# A nanobody against a DUF3768 domain protein, substitution by substitution

The target was a DUF3768 domain-containing protein from Hyphomicrobiales, possibly only one domain of it. The binder was a nanobody, a single antibody heavy-chain domain. Both were numbered straight along the chains below, so the nanobody numbers don't follow an antibody scheme.

Target: MVLSQSSDHQRKIAILNDAFRSTFLCGSVCVTAGVHLLGNGFVKAALLAVRDFDRFEDANDPYDEHDFGSLVVLERKLFWKIDYYDPSMTHGSEDPANGEITRRVLTVMLAEEY

Starting nanobody: EVQLVESGGGLVQPGGSLRLSCAASGGTLSSSLVGWFRQAPGKEREFVAAIDTSSGLAAYADSVKGRFTISADNSKNTAYLQMNSLKPEDTAVYYCAKLLNSDSVDWGQGTLVTVSS

Predicted structure:
Amino acid sequence: MVLSQSSDHQRKIAILNDAFRSTFLCGSVCVTAGVHLLGNGFVKAALLAVRDFDRFEDANDPYDEHDFGSLVVLERKLFWKIDYYDPSMTHGSEDPANGEITRRVLTVMLAEEY
Amino acid sequence: EVQLVESGGGLVQPGGSLRLSCAASGGTLSSSLVGWFRQAPGKEREFVAAIDTSSGLAAYADSVKGRFTISADNSKNTAYLQMNSLKPEDTAVYYCAKLLNSDSVDWGQGTLVTVSS
């Protein structure tokens, strides 16, 4: 029963992350300077590929939170990640499943920047 | 590509209830993530609720927790949003979307909910 509640909490975080990642609604999306320098066309392609990302597996998502992924866009390997902050954006969120106290930031970066 | 049609919107007084439906065709809602979003005039579209149709587990925006319930009936290929204790700030066009297992987000055309005395 305790493990079931913990697993449900993690899956609720994943639902919130998937909804944010697939729509870019209810959070902030940014790209690193390295991604930005590859041009607006590349940035647009990268953001579209992140929206479509669905390859979460035990090896790359062991806690089933859907907060990180890697992909290749126009021959460049990228990472994306979602970070959870408190409303002041100075500390981590106390509970990522609680949107009132959580500010989500999705960042897209080149793999060599990670 | 799945086609989504929202229905059930309308005018309701504060404290009232509405049930929205999201019927899918040309594809299935099973084994998917289905969400409800809303957009008030002049504002960005915001998350309301989502359900994993294989597990039945749901997540909600804090502003609607305890008042709204998302559900899905895979045999009818339909998702629902039960909205209780409605407030004027719930006034918006409500959209359903299939969020995963497609090349892009599949959105419905929206149904208007107006909460006003």
């Amino acid at each position: 029963m305790v493990l079931s509640q913990s697993s449900d909490h993690q899956r609720k975080i994943a639902i919130l992350n998937d909804a944010f990642r697939s729509t870019f609604l209810c959070g902030s999306v940014c790209v690193t300077a390295g991604v930005h320098l590859l041009g607006n066309g590349f940035v647009k392609a990268a953001l579209l590929a992140v929206r479509d990302f669905d390859r979460f597996e035990d090896a790359n998502d062991p806690y089933d939170e859907h907060d990180f992924g890697s992909l290749v866009v126009l021959e460049r390997k990228l990472f994306w990640k979602i970070d959870y902050y408190d409303p002041s954006m100075t500390h981590g969120s106390e509970d990522p499943a609680n949107g009132e106290i959580t500010r989500r930031v999705l960042t897209v970066m080149l793999a060599e920047e990670y | 590509e799945v086609q989504l049609v929202e229905s059930g919107g309308g005018l309701v007084q504060p404290g009232g209830s509405l049930r929205l439906s999201c019927a899918a065709s040309g594809g299935t809602l099973s084994s998917s993530l289905v969400g409800w979003f809303r957009q008030a005039p002049g504002k960005e579209r915001e998350f309301v609720a989502a359900i994993d149709t294989s597990s039945g587990l749901a997540a909600y925006a804090d502003s609607v927790k305890g008042r709204f319930t998302i559900s899905a009936d895979n045999s009818k290929n339909t998702a629902y949003l039960q909205m209780n204790s409605l407030k004027p700030e719930d006034t918006a066009v409500y959209y359903c979307a299939k969020l995963l297992n497609s090349d892009s987000v599949d959105w419905g055309q929206g149904t208007l909910v107006t909460v006003s005395s």

Everything here, the structures as well as the verdicts on binding, came out of computation; nothing was measured at the bench.

## The site

The modelled nanobody sat mainly on a target helix. Its CDR2 residue L57 lay across D8, R11, K12 and I15 of the target, with A59 alongside on I15 and L16. From CDR1, L33 reached I15 and D18. In CDR3, L99 covered A19, L100 met D18, and V105 rested on S22.

The framework joined in too. F37, R45, F47 and W107 of the nanobody covered the stretch from L16 to C26, mostly through greasy contact. D62 hydrogen-bonded to the backbone of target E100, although the two acids also placed like charges close together. Near the tip of CDR3 lay another piece of the target, including R51, D52 and D54.

So the surface was mixed: a greasy strip with charges around it. Each mutant below was compared with the reference, meaning the best design at that point.

## D103S

Here's my read on D103S: probably a gain in predicted affinity. This CDR3 substitution became part of the reference. The original aspartate came only marginally close to target D52, and the serine that replaced it stayed just as peripheral. What changed was the charge: an acid near an acid became a small neutral residue. Relief of that repulsion was a plausible reason.

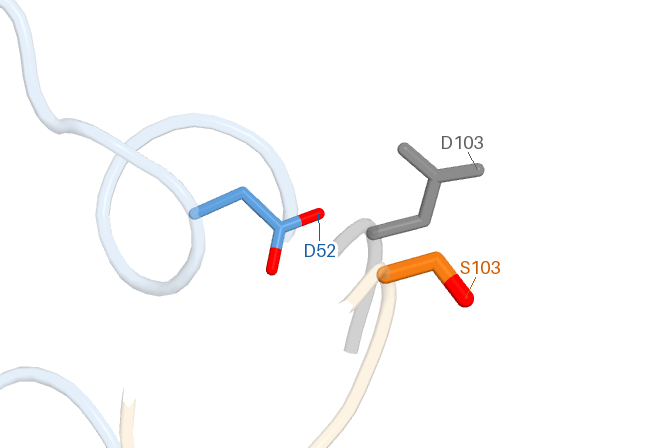
D103S in close-up, with the old side chain in gray, the new one in orange and target residue D52 in blue. Only one of the repeated predictions is pictured each time, with dashes for its possible hydrogen bonds; the description keeps to bonds found in a majority of the models.

## S55N

The S55N mutant, set against the reference, was predicted to be a weaker binder of the target, so S55 stayed. This CDR2 serine had hydrogen-bonded to target R11. Asparagine, also polar but larger, kept only a glancing contact with that arginine. The lost hydrogen bond probably contributed.

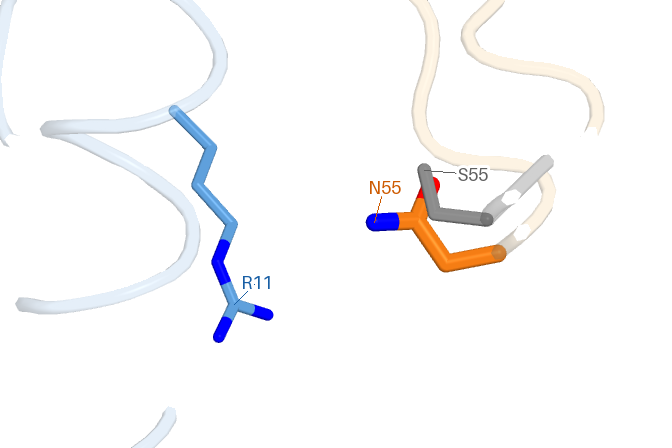
S55N in close-up, with target residue R11.

## S104A

As a result of S104A, predicted affinity toward the target was lost, and the reference kept its serine. Position 104 sat in CDR3, at the edge of target D52. Serine made only slight contact there, and so did alanine. The modelled contacts didn't explain the drop.

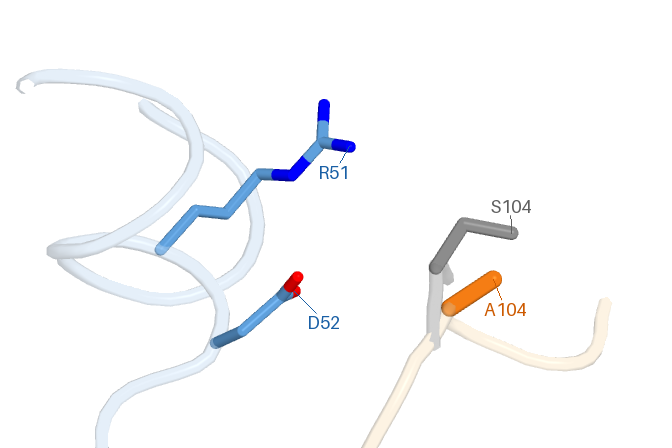
S104A in close-up, with target residues R51 and D52.

## S102K

Following S102K, predicted binding to the target was enhanced, and the lysine was carried forward. The CDR3 serine had sat at the margin of target D52, doing little. Lysine, long and positively charged, formed a salt bridge with target D54. Pairing a base with this acidic patch was the likely source of the gain.

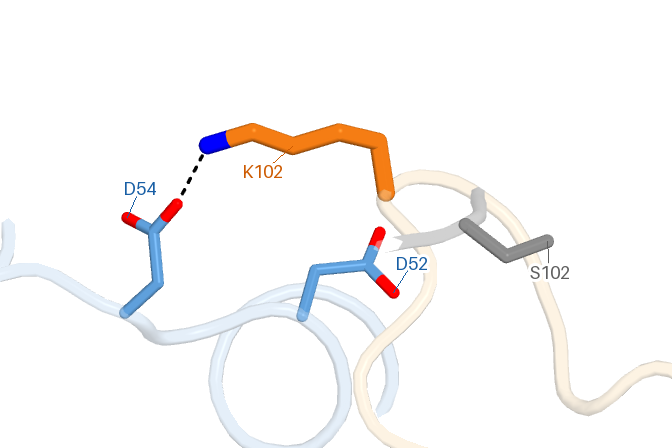
S102K in close-up, with target residues D52 and D54.

## L57Y

Here's my read on L57Y: probably a loss in predicted affinity. The reference kept L57, the CDR2 leucine lying against R11, K12 and I15 of the target.

On paper, tyrosine did more. It covered those same residues plus D8, and it hydrogen-bonded to the D8 backbone. Elsewhere, A59 picked up K12, D62 hydrogen-bonded to N98, and the backbone of S63 hydrogen-bonded to E100. But other contacts disappeared: L33 with D18, F37 with T23, and A59 with L16. The bulkier ring may have cost more in neighboring contacts than it earned locally.

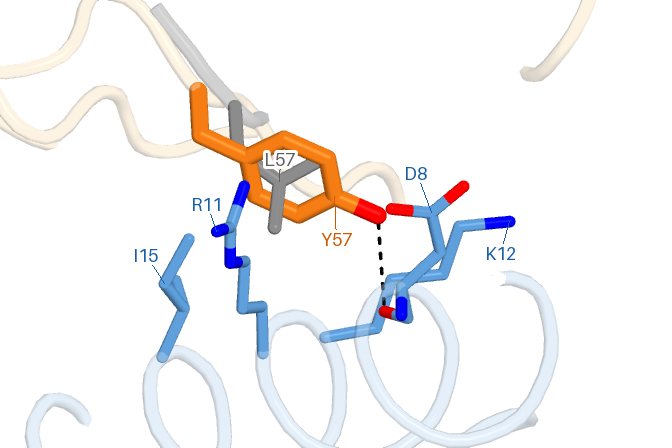
L57Y in close-up, with target residues D8, R11, K12 and I15.

## D52E

The D52E mutant, set against the reference, was predicted to be an equivalent binder of the target, and the nanobody's aspartate was retained. In CDR2, D52 had just grazed target I15. Glutamate, one carbon longer with the same charge, lay more fully against I15 and formed a salt bridge with target R11. D62 also gained a hydrogen bond to N98, while F37 lost its contact with T23. The new salt bridge may have been offset by losses such as that one.

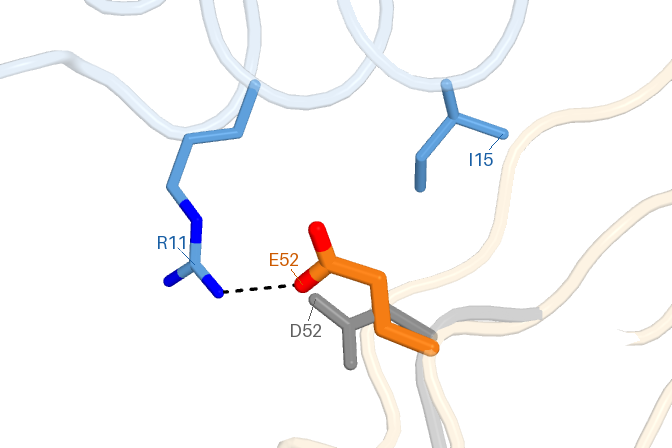
D52E in close-up, with target residues R11 and I15.

## N101Y

As a result of N101Y, predicted affinity toward the target was lost, so N101 remained. This CDR3 asparagine had touched target D52 only lightly. Tyrosine had no lasting contact with the target at all, and the neighboring K102 lost its salt bridge with D54. The large ring probably disturbed a loop whose useful contact came from the residue next door.

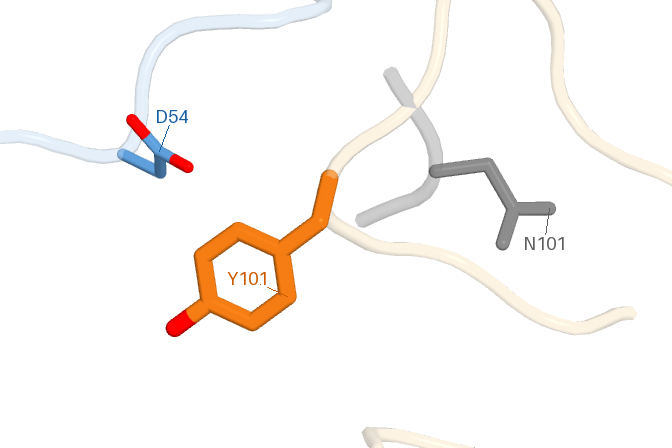
N101Y in close-up, with target residue D54.

## L100Y

Following L100Y, predicted binding to the target was reduced, and the leucine stayed. L100, in CDR3, rested against target D18, and tyrosine did the same. The contacts therefore gave no clear explanation. Tyrosine's greater bulk may have suited this spot less well, but that was only a guess.

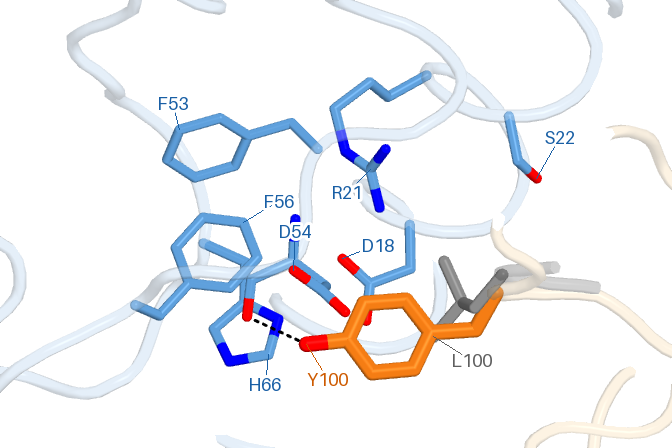
L100Y in close-up, with target residues including D18, R21, S22 and D54.

## S104G

Here's my read on S104G: probably a gain in predicted affinity. Glycine joined the reference. Serine had brushed target D52; glycine brushed both R51 and D52, still only lightly.

The contacts barely accounted for the gain. Glycine is the one residue without a side chain, and the extra backbone freedom may have helped CDR3 settle. That would also fit the poorer result for alanine, although S104A had been tried before K102 was in place.

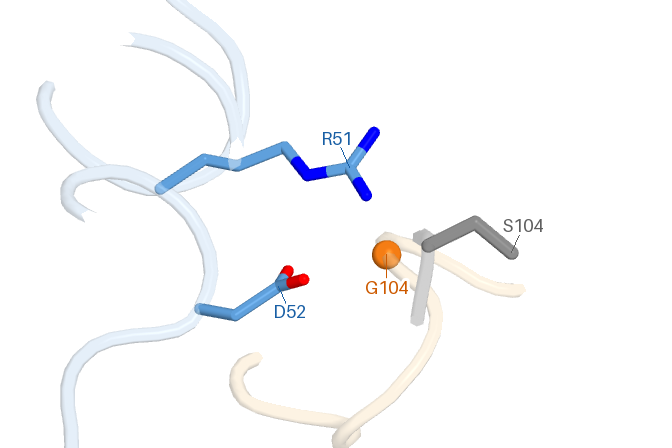
S104G in close-up, with target residues R51 and D52.

## L33H

The L33H mutant, set against the reference, was predicted to be a weaker binder of the target, and L33 was kept. The CDR1 leucine lay against target I15. Histidine held that contact and added D18, so the number of neighbors wasn't the problem. Its more polar ring was probably a poorer partner than leucine for the greasy isoleucine.

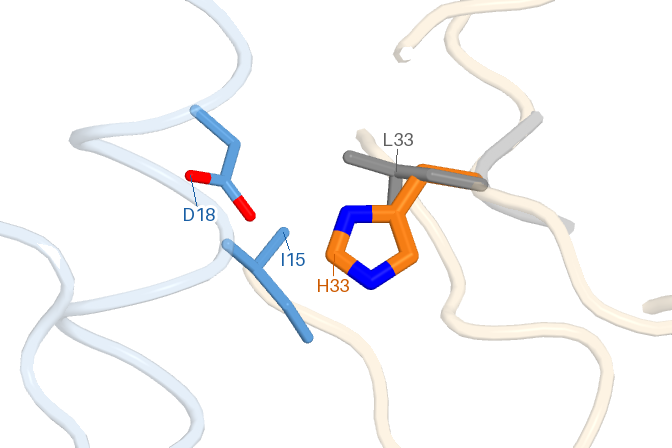
L33H in close-up, with target residues I15 and D18.

## L99I

As a result of L99I, predicted affinity toward the target was lost, and the reference held on to L99. This CDR3 leucine covered target A19, and isoleucine covered it too. The two side chains are equally greasy and equal in size, differing only in where they branch. Shape may have mattered here, but the contacts themselves didn't show why.

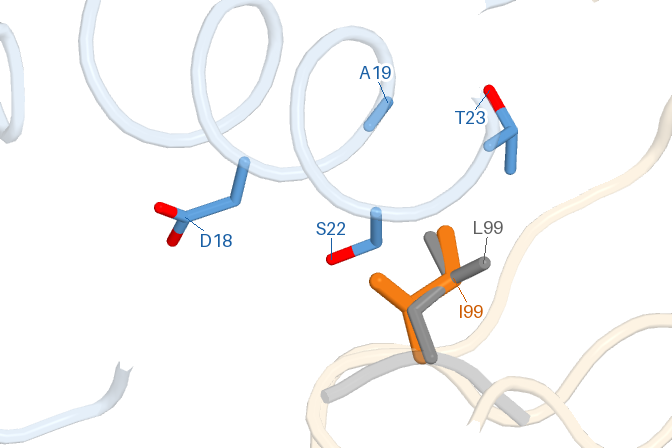
L99I in close-up, with target residues D18, A19, S22 and T23.

## G104H

Following G104H, predicted binding to the target was reduced, so the glycine stayed. G104 had lightly touched R51 and D52 of the target; histidine touched only D52. Next to it, the backbone of S103 gained a hydrogen bond to D52, yet the overall prediction still fell. A bulky ring probably fitted poorly at a position where glycine had been favored over serine.

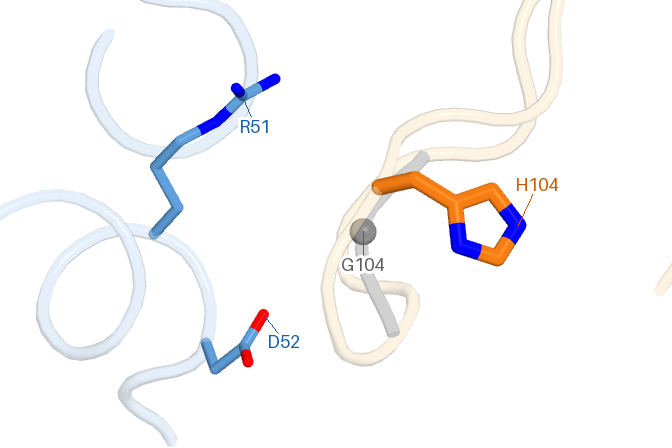
G104H in close-up, with target residues R51 and D52.

## S55T

Here's my read on S55T: probably no real difference in predicted affinity. The CDR2 serine was retained. By this stage, S55 no longer held a steady contact with the target in the modelled reference, and threonine didn't establish one. Threonine keeps the hydroxyl and adds only a methyl group, so a neutral result was unsurprising. It also made the earlier hydrogen bond to R11 look less dependable as an explanation for S55N.

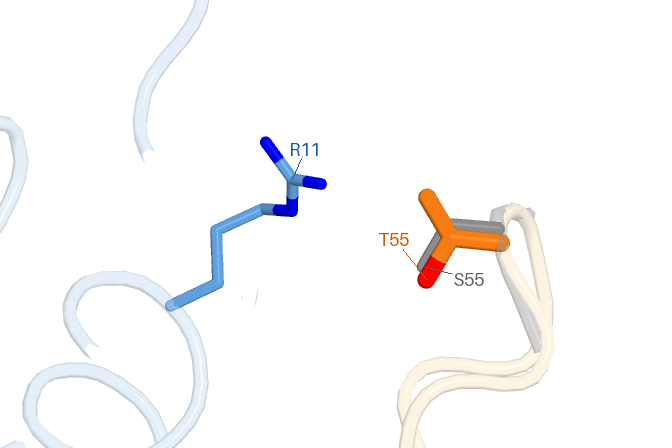
S55T in close-up, with target residue R11.

## L57M

The L57M mutant, set against the reference, was predicted to be an equivalent binder of the target, and L57 was kept. In CDR2, leucine lay across D8, R11, K12 and I15, and methionine covered exactly the same four. Both are greasy, flexible and similar in size, which probably explained why one could stand in for the other.

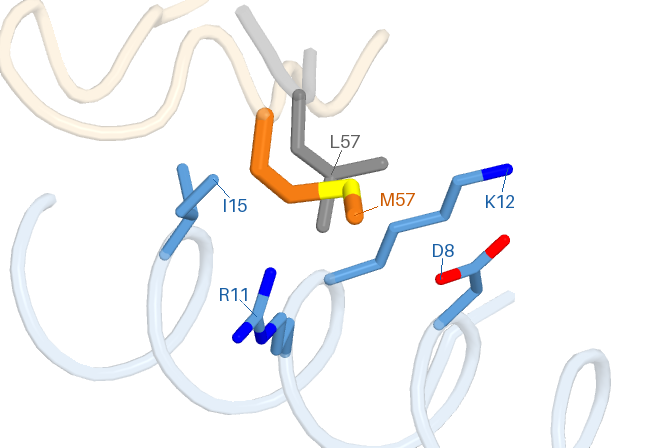
L57M in close-up, with target residues D8, R11, K12 and I15.

## V105N

As a result of V105N, predicted affinity toward the target was lost, and V105 remained. The CDR3 valine had rested on S22 and T23. Asparagine exchanged that for a hydrogen bond to the S22 backbone. Nearby, L100 picked up S22 and D62 moved from N98 to G99, while W107 let go of L25. Swapping a greasy side chain for a polar one probably cost more than the single hydrogen bond returned.

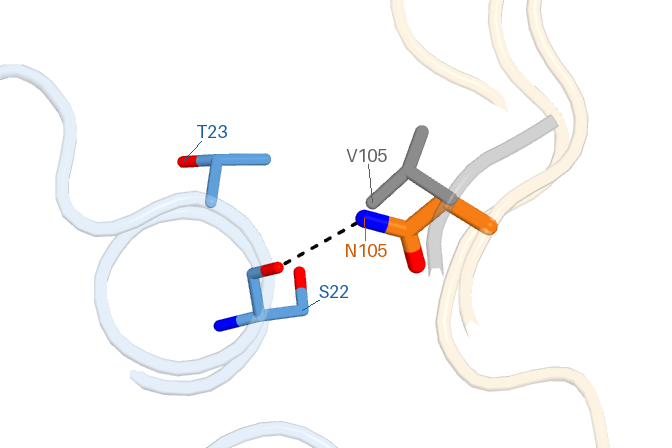
V105N in close-up, with target residues S22 and T23.

## L33K

Following L33K, predicted binding to the target was reduced, and the leucine stayed in CDR1. Lysine still lay along target I15 and formed a salt bridge with D18, while D62 lost its contact with N98. On charge alone, this looked like a sensible match. But L33 worked against a greasy residue, and placing a charge there probably outweighed the benefit of the salt bridge.

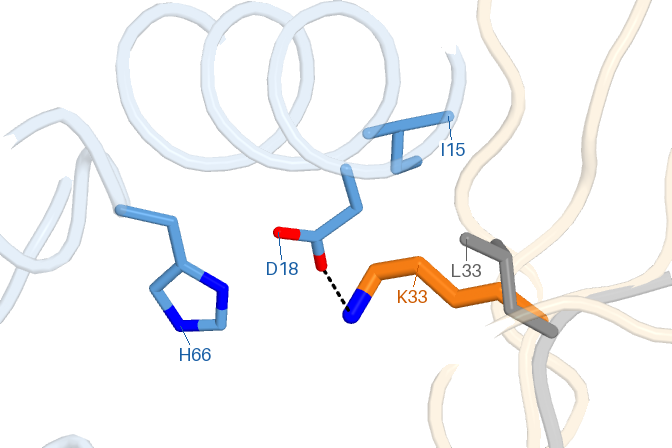
L33K in close-up, with target residues I15, D18 and H66.

## L33I

Here's my read on L33I: probably a loss in predicted affinity. L33 was retained again. Isoleucine is just as greasy, but it only grazed target I15, where leucine had made firm contact. The contact between D62 and N98 was lost as well. Leucine's shape probably reached I15 better.

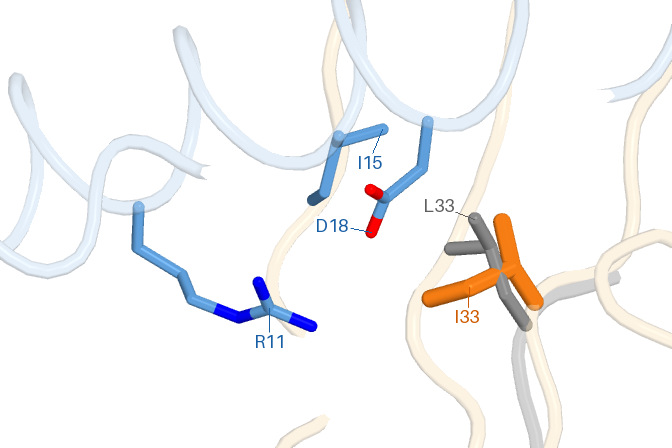
L33I in close-up, with target residues R11, I15 and D18.

## The final design

The best design carried S102K/D103S/S104G, all in CDR3. It was predicted to bind far better than the starting nanobody, and its modelled interface was a confident one.

Final nanobody: EVQLVESGGGLVQPGGSLRLSCAASGGTLSSSLVGWFRQAPGKEREFVAAIDTSSGLAAYADSVKGRFTISADNSKNTAYLQMNSLKPEDTAVYYCAKLLNKSGVDWGQGTLVTVSS

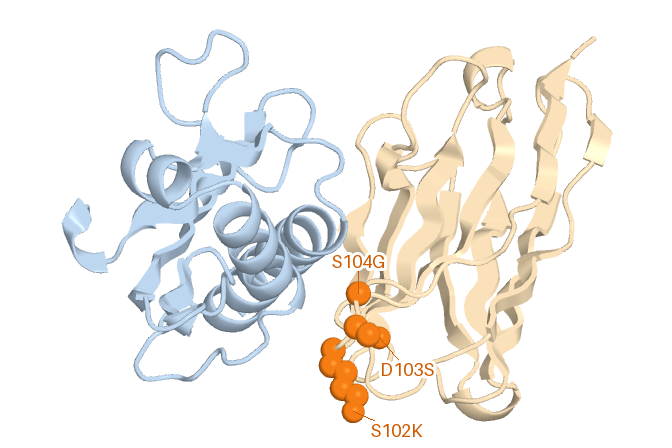
The whole final complex, with the target in pale blue, the nanobody in pale orange, and the side chains that differ from the start as orange spheres.

## What this target wants from a binder

The predictions favored a greasy core with charge placed at its edge. At position 33, they favored leucine against target I15: histidine, lysine and isoleucine all ranked lower, even when they reached D18. Position 57 wanted a flexible, greasy side chain across D8, R11, K12 and I15. Leucine and methionine served equally, while tyrosine ranked lower despite its extra contacts.

In CDR3, leucine was favored at 99 over A19 and at 100 beside D18, though each was tested against only one alternative. Valine at 105 was favored over asparagine beside S22 and T23. F37, R45, F47 and W107 also carried modelled contacts, but they were never varied, so their preferences stayed open.

The tip of CDR3 followed different rules. Facing D52 and D54 of the target, it favored a lysine at 102 and no acid at 103. Glycine was favored at 104, for reasons the contacts left uncertain, and asparagine was preferred to tyrosine at 101. In CDR2, position 55 accepted serine or threonine but not asparagine, and position 52 tolerated either acid.

What to avoid, then, was polarity or charge in place of the greasy core, bulk at the tip of CDR3, and negative charge facing the target's acids. The broader lesson was that a new hydrogen bond or salt bridge didn't guarantee a better prediction. It helped at S102K, where little was given up, and it didn't at L33K or V105N, where a greasy contact residue was replaced.